The target was a YbaK/aminoacyl-tRNA synthetase-associated domain-containing protein from Euryarchaeota.

Target sequence: MKNLKERVKNYDTEFIEFKEKVRTVKQAEELLGISSREIIKSLVMIGDEPILCIIPGNKSIDFKKLRKFCENIRLATEEEVLNMTGYKVGGVPPILDIKVLIDKRVMNKEYVYGGGGNEHALLKIKPQDIVKINRNIEIVNIAK

Starting binder: MLKEILKIFEKNLKEFVKNFAEEVKKKGGNPSKEELLKIFRDTFQVFIGSFKQDVNEKFGYTI

This is the structural model for those sequences.
Amino acid sequence: MKNLKERVKNYDTEFIEFKEKVRTVKQAEELLGISSREIIKSLVMIGDEPILCIIPGNKSIDFKKLRKFCENIRLATEEEVLNMTGYKVGGVPPILDIKVLIDKRVMNKEYVYGGGGNEHALLKIKPQDIVKINRNIEIVNIAK
Amino acid sequence: MLKEILKIFEKNLKEFVKNFAEEVKKKGGNPSKEELLKIFRDTFQVFIGSFKQDVNEKFGYTI
Repeated sequence: MKNLKERVKNYDTEFIEFKEKVRTVKQAEELLGISSREIIKSLVMIGDEPILCIIPGNKSIDFKKLRKFCENIRLATEEEVLNMTGYKVGGVPPILDIKVLIDKRVMNKEYVYGGGGNEHALLKIKPQDIVKINRNIEIVNIAK
Repeated sequence: MLKEILKIFEKNLKEFVKNFAEEVKKKGGNPSKEELLKIFRDTFQVFIGSFKQDVNEKFGYTI
């Protein structure tokens, strides 16, 4: 996988680093002083192939909707996430070289904050740039 | 911790029963044995996914 910083360098992005761990939506809200609606979750799933699901921080995956894309889809384990993406859970960025499903509600924001590649970093990025940078991405309805 | 886990389980169980009932109703309340087993399996997979998600969210795995 290409270096995350190299992939985003020509886009309107910002890496925000913290002494504290930022692994959860709550931690990101507290450290940034922002609403969970401005945060995104990067959730790695296993179906017929690995799939990155991107949803708003104040929402959850709707597995009933998600199964329409692959009947046997499930959350990846921490070990699977690391092995398949090179990132630890809690640091997975919204840009990977696997299939990506991004929830349509993410697209309604000017900027969102997601995983920045490790447990001490967040990435501020425009949703449309998430769509441009990812090679295999679809805007879908998968959250509830 | 136990109260929280049971609360997550109970919430997801209610959704499972609701989803299961909805799918049975789509079959006129009288699915074949094969249809019933498939409905159970499919709705149970939704329960497993949702339950794991809720557990992960409670214990800090959500970015």

Every structure and outcome described here was a computational prediction, not a measurement.

The first mutant was D42Q+Q45W+G49W, all in the binder's second helix. Asp42 had formed a salt bridge with target Arg67, Gln45 had rested against that arginine, and Gly49 had grazed target Phe63 and Leu75. The mutant was predicted to lose much of its affinity. No reliable complex emerged, perhaps because it gave up a charge pair while crowding the helix face with tryptophans. The starting design remained the baseline.

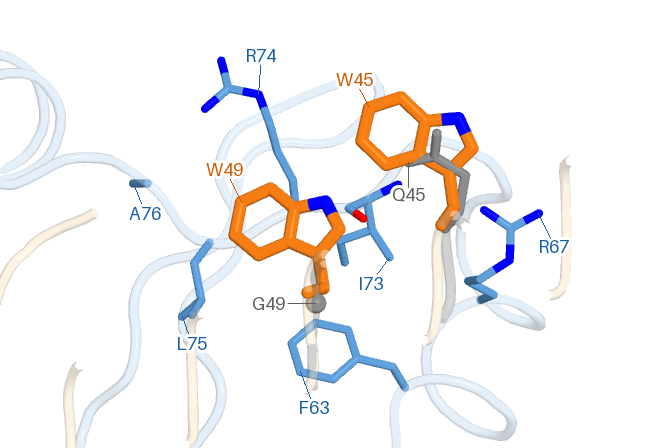
G49W and Q45W overlaid on the baseline pose near target Phe63, Arg67 and Leu75, with old side chains gray, new ones orange and target residues blue. The close-ups each come from a single predicted structure, whose polar contacts are dashed; a bond that most other predictions lack is treated as absent in the text.

Q45H+Q53V changed Gln45 again, along with Gln53, which had lain against target Ser60, Ile61 and Phe63 and hydrogen-bonded to the Ile61 backbone. Predicted binding came out level with the baseline, which stayed in place. His45 hydrogen-bonded to target Arg67 and the backbone of Glu71 and Ile73, while Val53 met Ile61, Phe63 and Leu75. These new contacts may have offset the hydrogen bond that valine could not make.

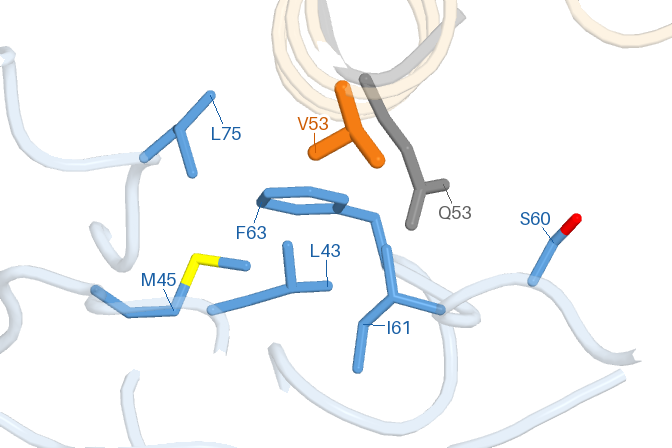
Q53V beside target Ile61, Phe63 and Leu75.

In E23V+S50T+E57R, Glu23 and Ser50 had only brushed the target, but Glu57 had paired with target Lys41. With these mutations, computed affinity fell steeply, leaving no dependable pose. Turning a salt bridge into a meeting of positive charges was the likeliest cause.

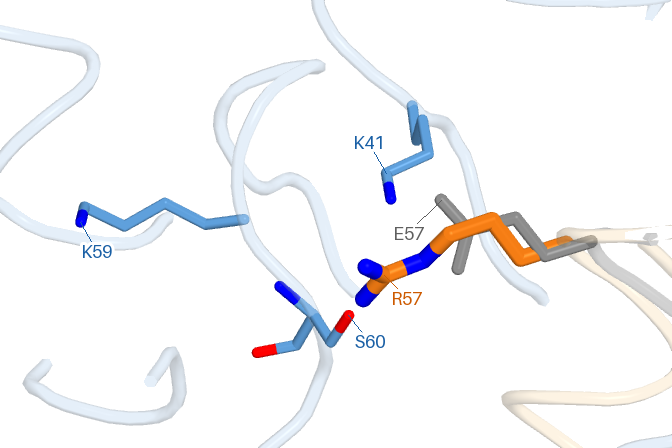
E57R overlaid on the baseline pose near target Lys41 and Lys59.

S50P+N56L altered second-helix residues at the fringe of the interface, Ser50 near target Phe63 and Lys144, and Asn56 near target Leu75. Modelled binding went down sharply, and the binder could not be placed with confidence. Such faint contacts hardly explained it, but proline lacks a backbone amide hydrogen and may have disrupted the helix.

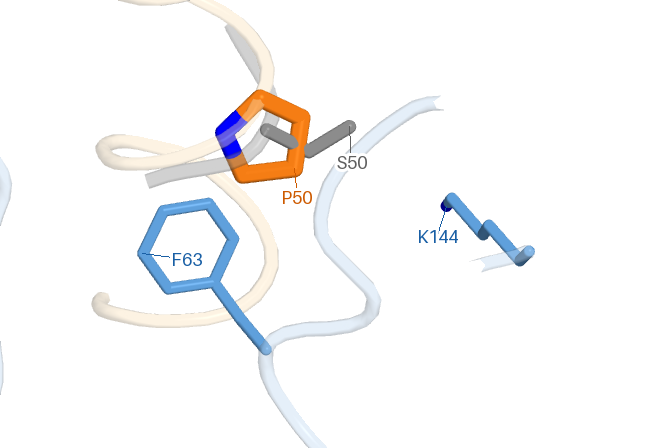
S50P near target Phe63 and Lys144.

K52R+Q53R replaced Lys52, which had skimmed target Leu75, and Gln53, the partner of the target's Ile61 backbone. This binder was expected to underperform the baseline badly, and its pose was uncertain. A long, charged arginine probably suited the largely hydrophobic patch around position 53 poorly.

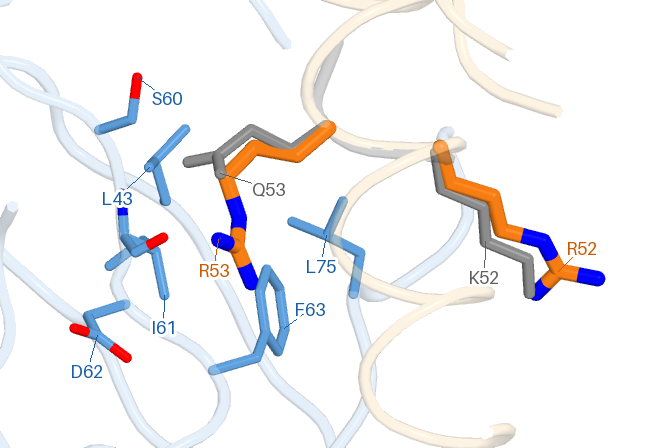
Q53R and K52R overlaid on the baseline pose near target Ile61, Phe63 and Leu75.

N19K+E22K+I63F touched both ends of the binder. In the first helix, Asn19 had been near target Lys64 and Glu22 had paired with it; the terminal Ile63 had lain against target Arg23, Thr24 and Val25. The mutant was predicted to shed much of its affinity, with no settled pose. The new lysines could have repelled target Lys64, obscuring whatever the phenylalanine did.

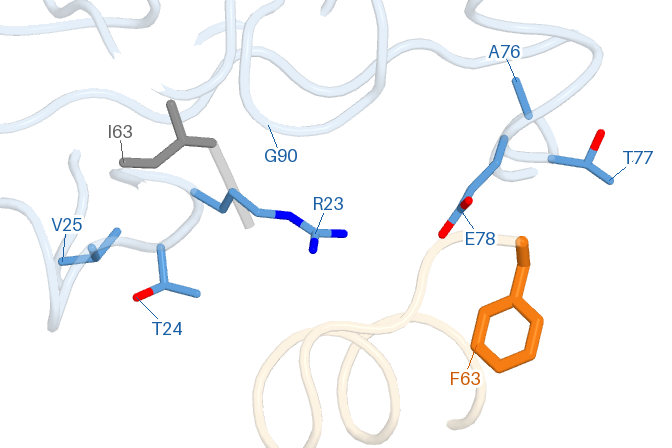
I63F overlaid on the baseline pose near target Arg23, Thr24, Val25 and Gly90.

D42M+Q45M+G60M put methionines in place of Asp42 and Gln45, both against target Arg67, and Gly60, which had just reached target Thr24. The computed result was a loss in binding relative to the baseline, without a trustworthy complex. Methionine could not replace the aspartate's charge, which may have been the cost.

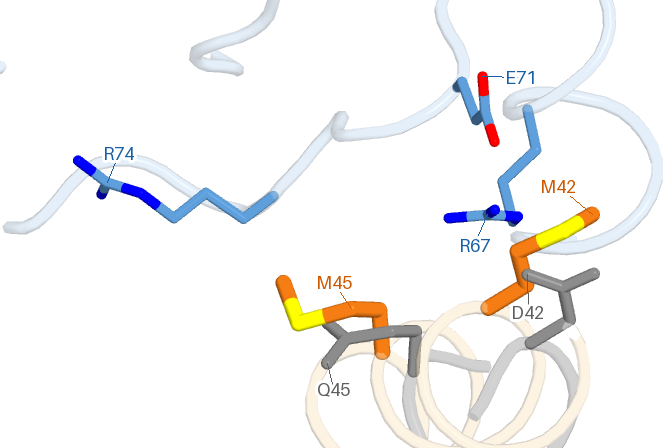
D42M and Q45M near target Arg67, Glu71 and Arg74.

D42E+N56S+E57H changed the acids paired with target Arg67 and Lys41, plus Asn56 at the edge of target Leu75. Predicted affinity dropped a long way, and no convincing pose was found. Histidine probably could not sustain the Lys41 salt bridge, and the longer Glu42 may have sat awkwardly near target Glu71.

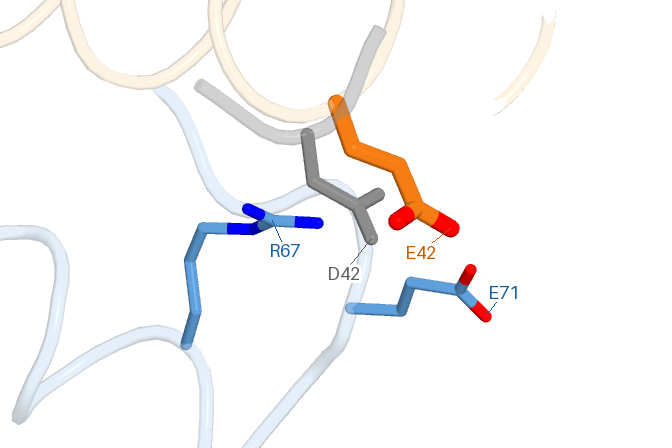
D42E near target Arg67 and Glu71.

K25R+V46D+I63F changed Lys25, which had no lasting target contact, Val46, which had leaned on target Phe63, and Ile63 beside target residues 23 to 25. Modelled binding went up, and this became the baseline. Asp46 kept the contact with target Phe63 and added a salt bridge to Arg67. The binder's new Phe63 settled into a pocket including target Ile39, Gly90, Gly91, Gly114, Gly115 and Leu122, where the glycines presumably left room for a ring. Arg25 made no steady contact, and binder Glu23 took over target Lys64 from Glu22. The salt bridge and the pocket were both plausible sources of the gain, though I63F had not rescued the earlier lysine mutant.

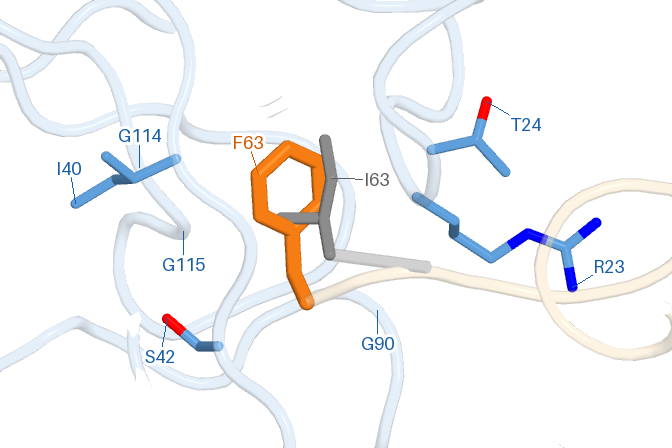
I63F among target Arg23, Thr24, Gly90, Gly114 and Gly115.

D42Q+D46Y+F63L replaced both aspartates facing target Arg67 and the ring in the glycine-lined pocket. This binder was expected to fall far short of the baseline, and it had no well-defined pose. Arg67 was left without its acidic partners, and leucine may have filled the pocket less well.

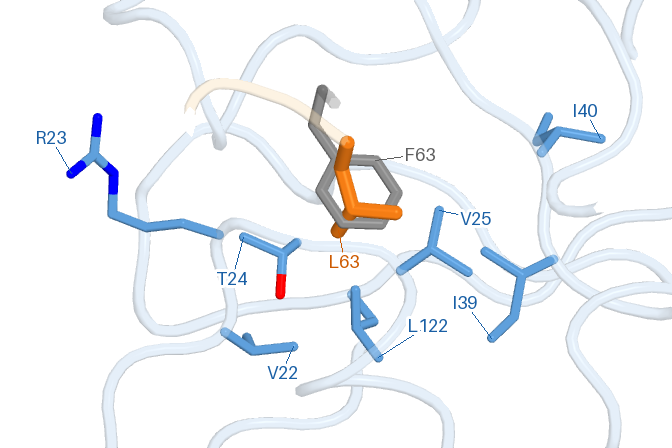
F63L near target Val22, Arg23, Ile39 and Leu122.

G49F+T62E+F63N changed Gly49, close to target Phe63 and Leu75, the pocket residue, and Thr62, which had hydrogen-bonded to the backbone of target Arg23, Val25 and Ser42. The mutant was predicted to lose affinity heavily, and could not be positioned reliably. A charged, polar tail likely suited the pocket poorly, and phenylalanine at 49, like tryptophan, may have been too bulky.

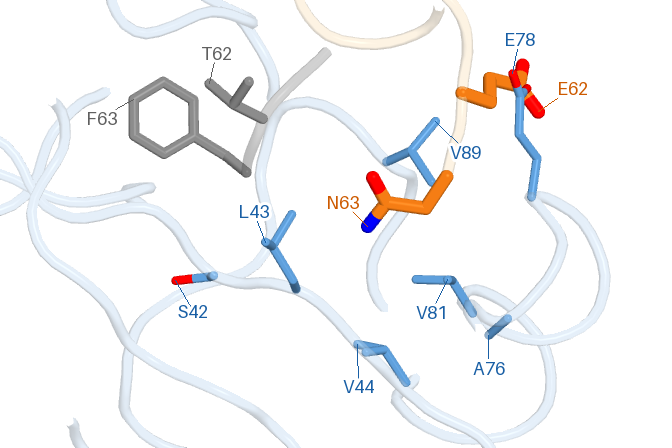
F63N and T62E overlaid on the baseline pose near target Ser42, Leu43, Glu78 and Val89.

G49Q+T62S revisited Gly49, with its glancing contacts, and the backbone-bonded Thr62. The predicted result was a gain in binding, and both mutations were carried forward. Gln49 reached target Phe63 and Arg74 and hydrogen-bonded to the Leu75 backbone, suggesting that a flexible polar side chain could use space that rings could not. Ser62 kept the threonine's hydrogen bonds and nestled against target Thr24 and Val25. Either might have supplied the gain.

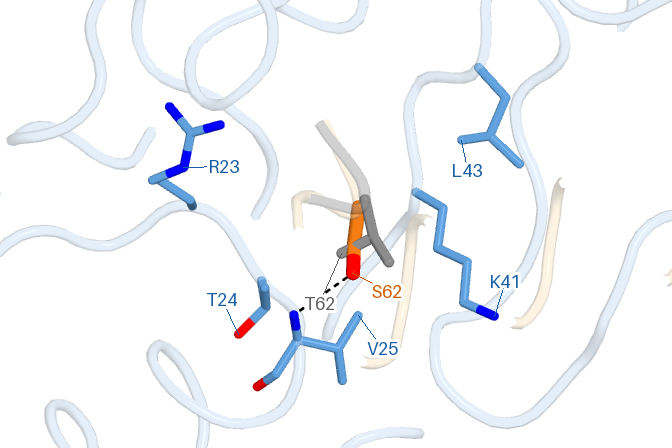
T62S beside target Arg23, Thr24 and Val25.

K52R+F63Q changed Lys52, at the margin of target Leu75, and the pocket-bound phenylalanine. With this pair, computed affinity fell and the pose shifted. Arg52 lay along target Leu75 and hydrogen-bonded to its backbone, but Gln63 left the pocket for target Leu43, Leu75 and Val89. These contacts apparently did not make up for the buried ring.

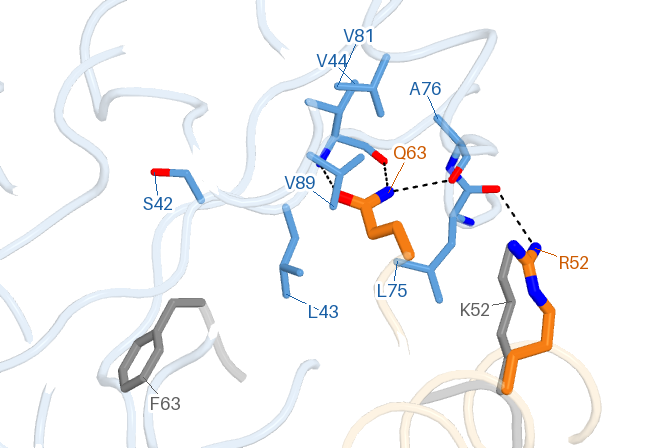
F63Q and K52R near target Leu43, Leu75 and Val89, with the old binder overlaid on the new pose.

In E23D+Q45H+K52I, Glu23 had been paired with target Lys64, Gln45 no longer had a steady partner, and Lys52 had only skimmed target Leu75. Modelled binding went up, giving a new baseline. Asp23 preserved the salt bridge, His45 met target Asn72 and hydrogen-bonded to the Ile73 backbone, and Ile52 made a hydrophobic contact with Leu75. The added contacts probably helped, although Q45H had brought no net gain alongside Q53V.

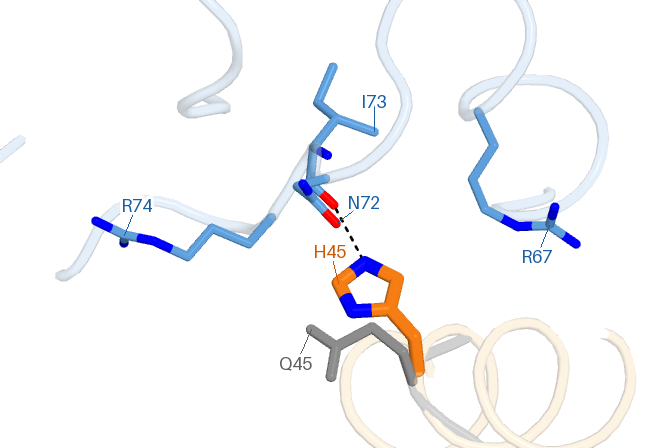
Q45H near target Arg67, Asn72 and Ile73.

K26R+S62D+F63E changed Lys26, which had sat near the like charge of target Lys64, together with the hydrogen-bonded Ser62 and the buried Phe63 of the binder's tail. This binder was expected to trail the baseline by a wide margin, and no credible pose emerged. Burying carboxylates in and beside an uncharged pocket would likely have been costly.

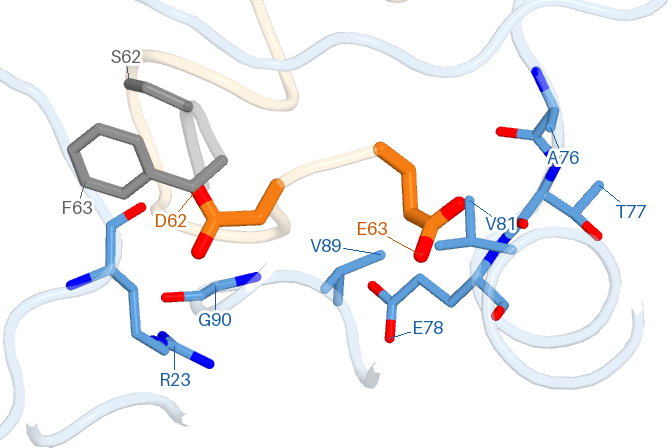
F63E and S62D overlaid on the baseline pose near target Arg23, Glu78, Val89 and Gly90.

T43L+G60A replaced Thr43, which had no regular target contact, and Gly60, which had brushed target Arg23 and Thr24. The mutant was predicted to keep the baseline's affinity and was not retained. Leu43 touched target Lys64 and the Ala60 backbone hydrogen-bonded to target Arg23, but these peripheral contacts seemed to add little.

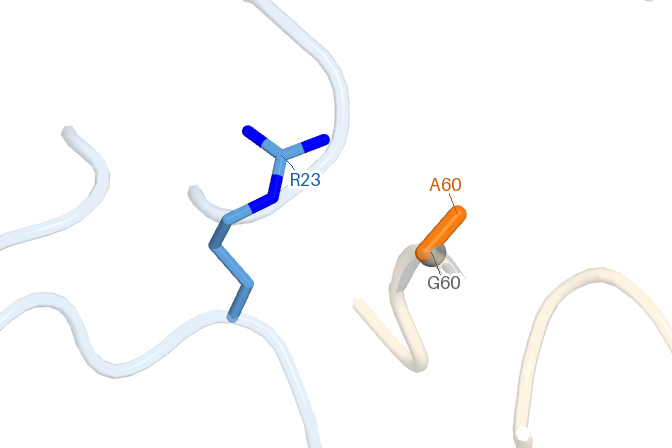
G60A beside target Arg23.

E34K+T43L+G60A repeated that pair and reversed the charge of Glu34, which had no stable partner on the target. The computed result was again parity with the baseline, which was kept. Ala60 made the same hydrogen bond and Leu43 only grazed the target. Lys34 stayed clear of it, probably explaining why the reversal made no evident difference.

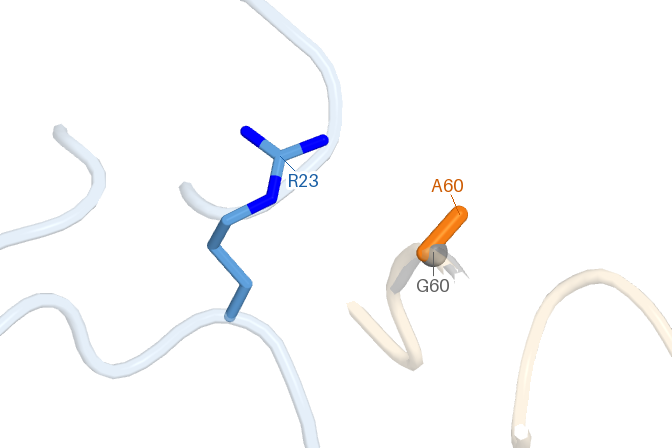
G60A beside target Arg23 in the mutant also carrying E34K.

D23Y+Q53Y+E57L replaced Asp23 and Glu57, paired with target Lys64 and Lys41, and Gln53, bonded to the target's Ile61 backbone. With these mutations, predicted affinity fell. Tyr23 and Leu57 lay against the lysines without pairing their charges, while Tyr53 extended to target Leu43 and Met45 but lost the hydrogen bond. Binder Gln49 and Ile52 also lost their hold on target Leu75. Extra hydrophobic contact seemed a poor exchange for these interactions.

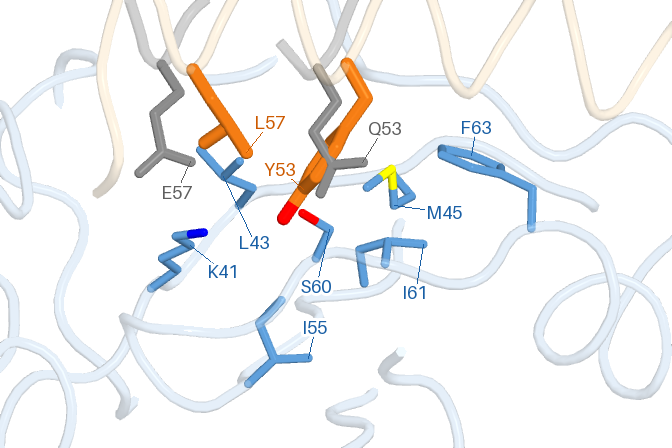
Q53Y and E57L near target Lys41, Leu43, Met45, Ile61 and Phe63.

The best design was therefore the baseline reached with E23D+Q45H+K52I. It carried E23D+K25R+Q45H+V46D+G49Q+K52I+T62S+I63F relative to the start, had a confidently modelled interface, and was predicted to bind far better than the starting binder.

Final binder: MLKEILKIFEKNLKEFVKNFAEDVRKKGGNPSKEELLKIFRDTFHDFIQSFIQDVNEKFGYSF

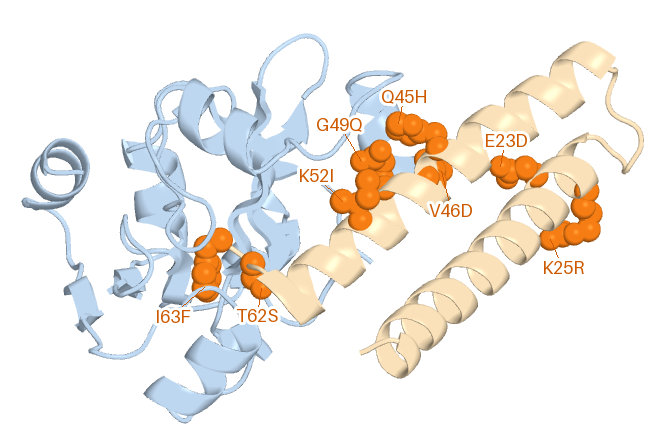
The whole final complex, with the target pale blue, the binder pale orange and side chains that differ from the start as orange spheres.

The predictions favored a binder anchored by its tail and its second helix, although mutations always came in groups, so individual preferences remained inferences. In the tail, they favored phenylalanine at 63 for the glycine-lined pocket and a small hydroxyl residue at 62, bonded to the target backbone. They favored acids opposite the target's basic residues: Asp42 and Asp46 for Arg67, Glu57 for Lys41, and, from the first helix, Asp23 for Lys64. Between these, His45, Gln49 and Gln53 offered hydrogen bonds to exposed target backbone, and Ile52 gave target Leu75 a hydrophobic partner.

The changes to avoid, on the same predictions, were polar or charged residues at 63, acids at 62, large aromatics at 49, arginine or tyrosine at 53, proline within the second helix, and removing or reversing the negative charges facing target Lys41, Lys64 and Arg67.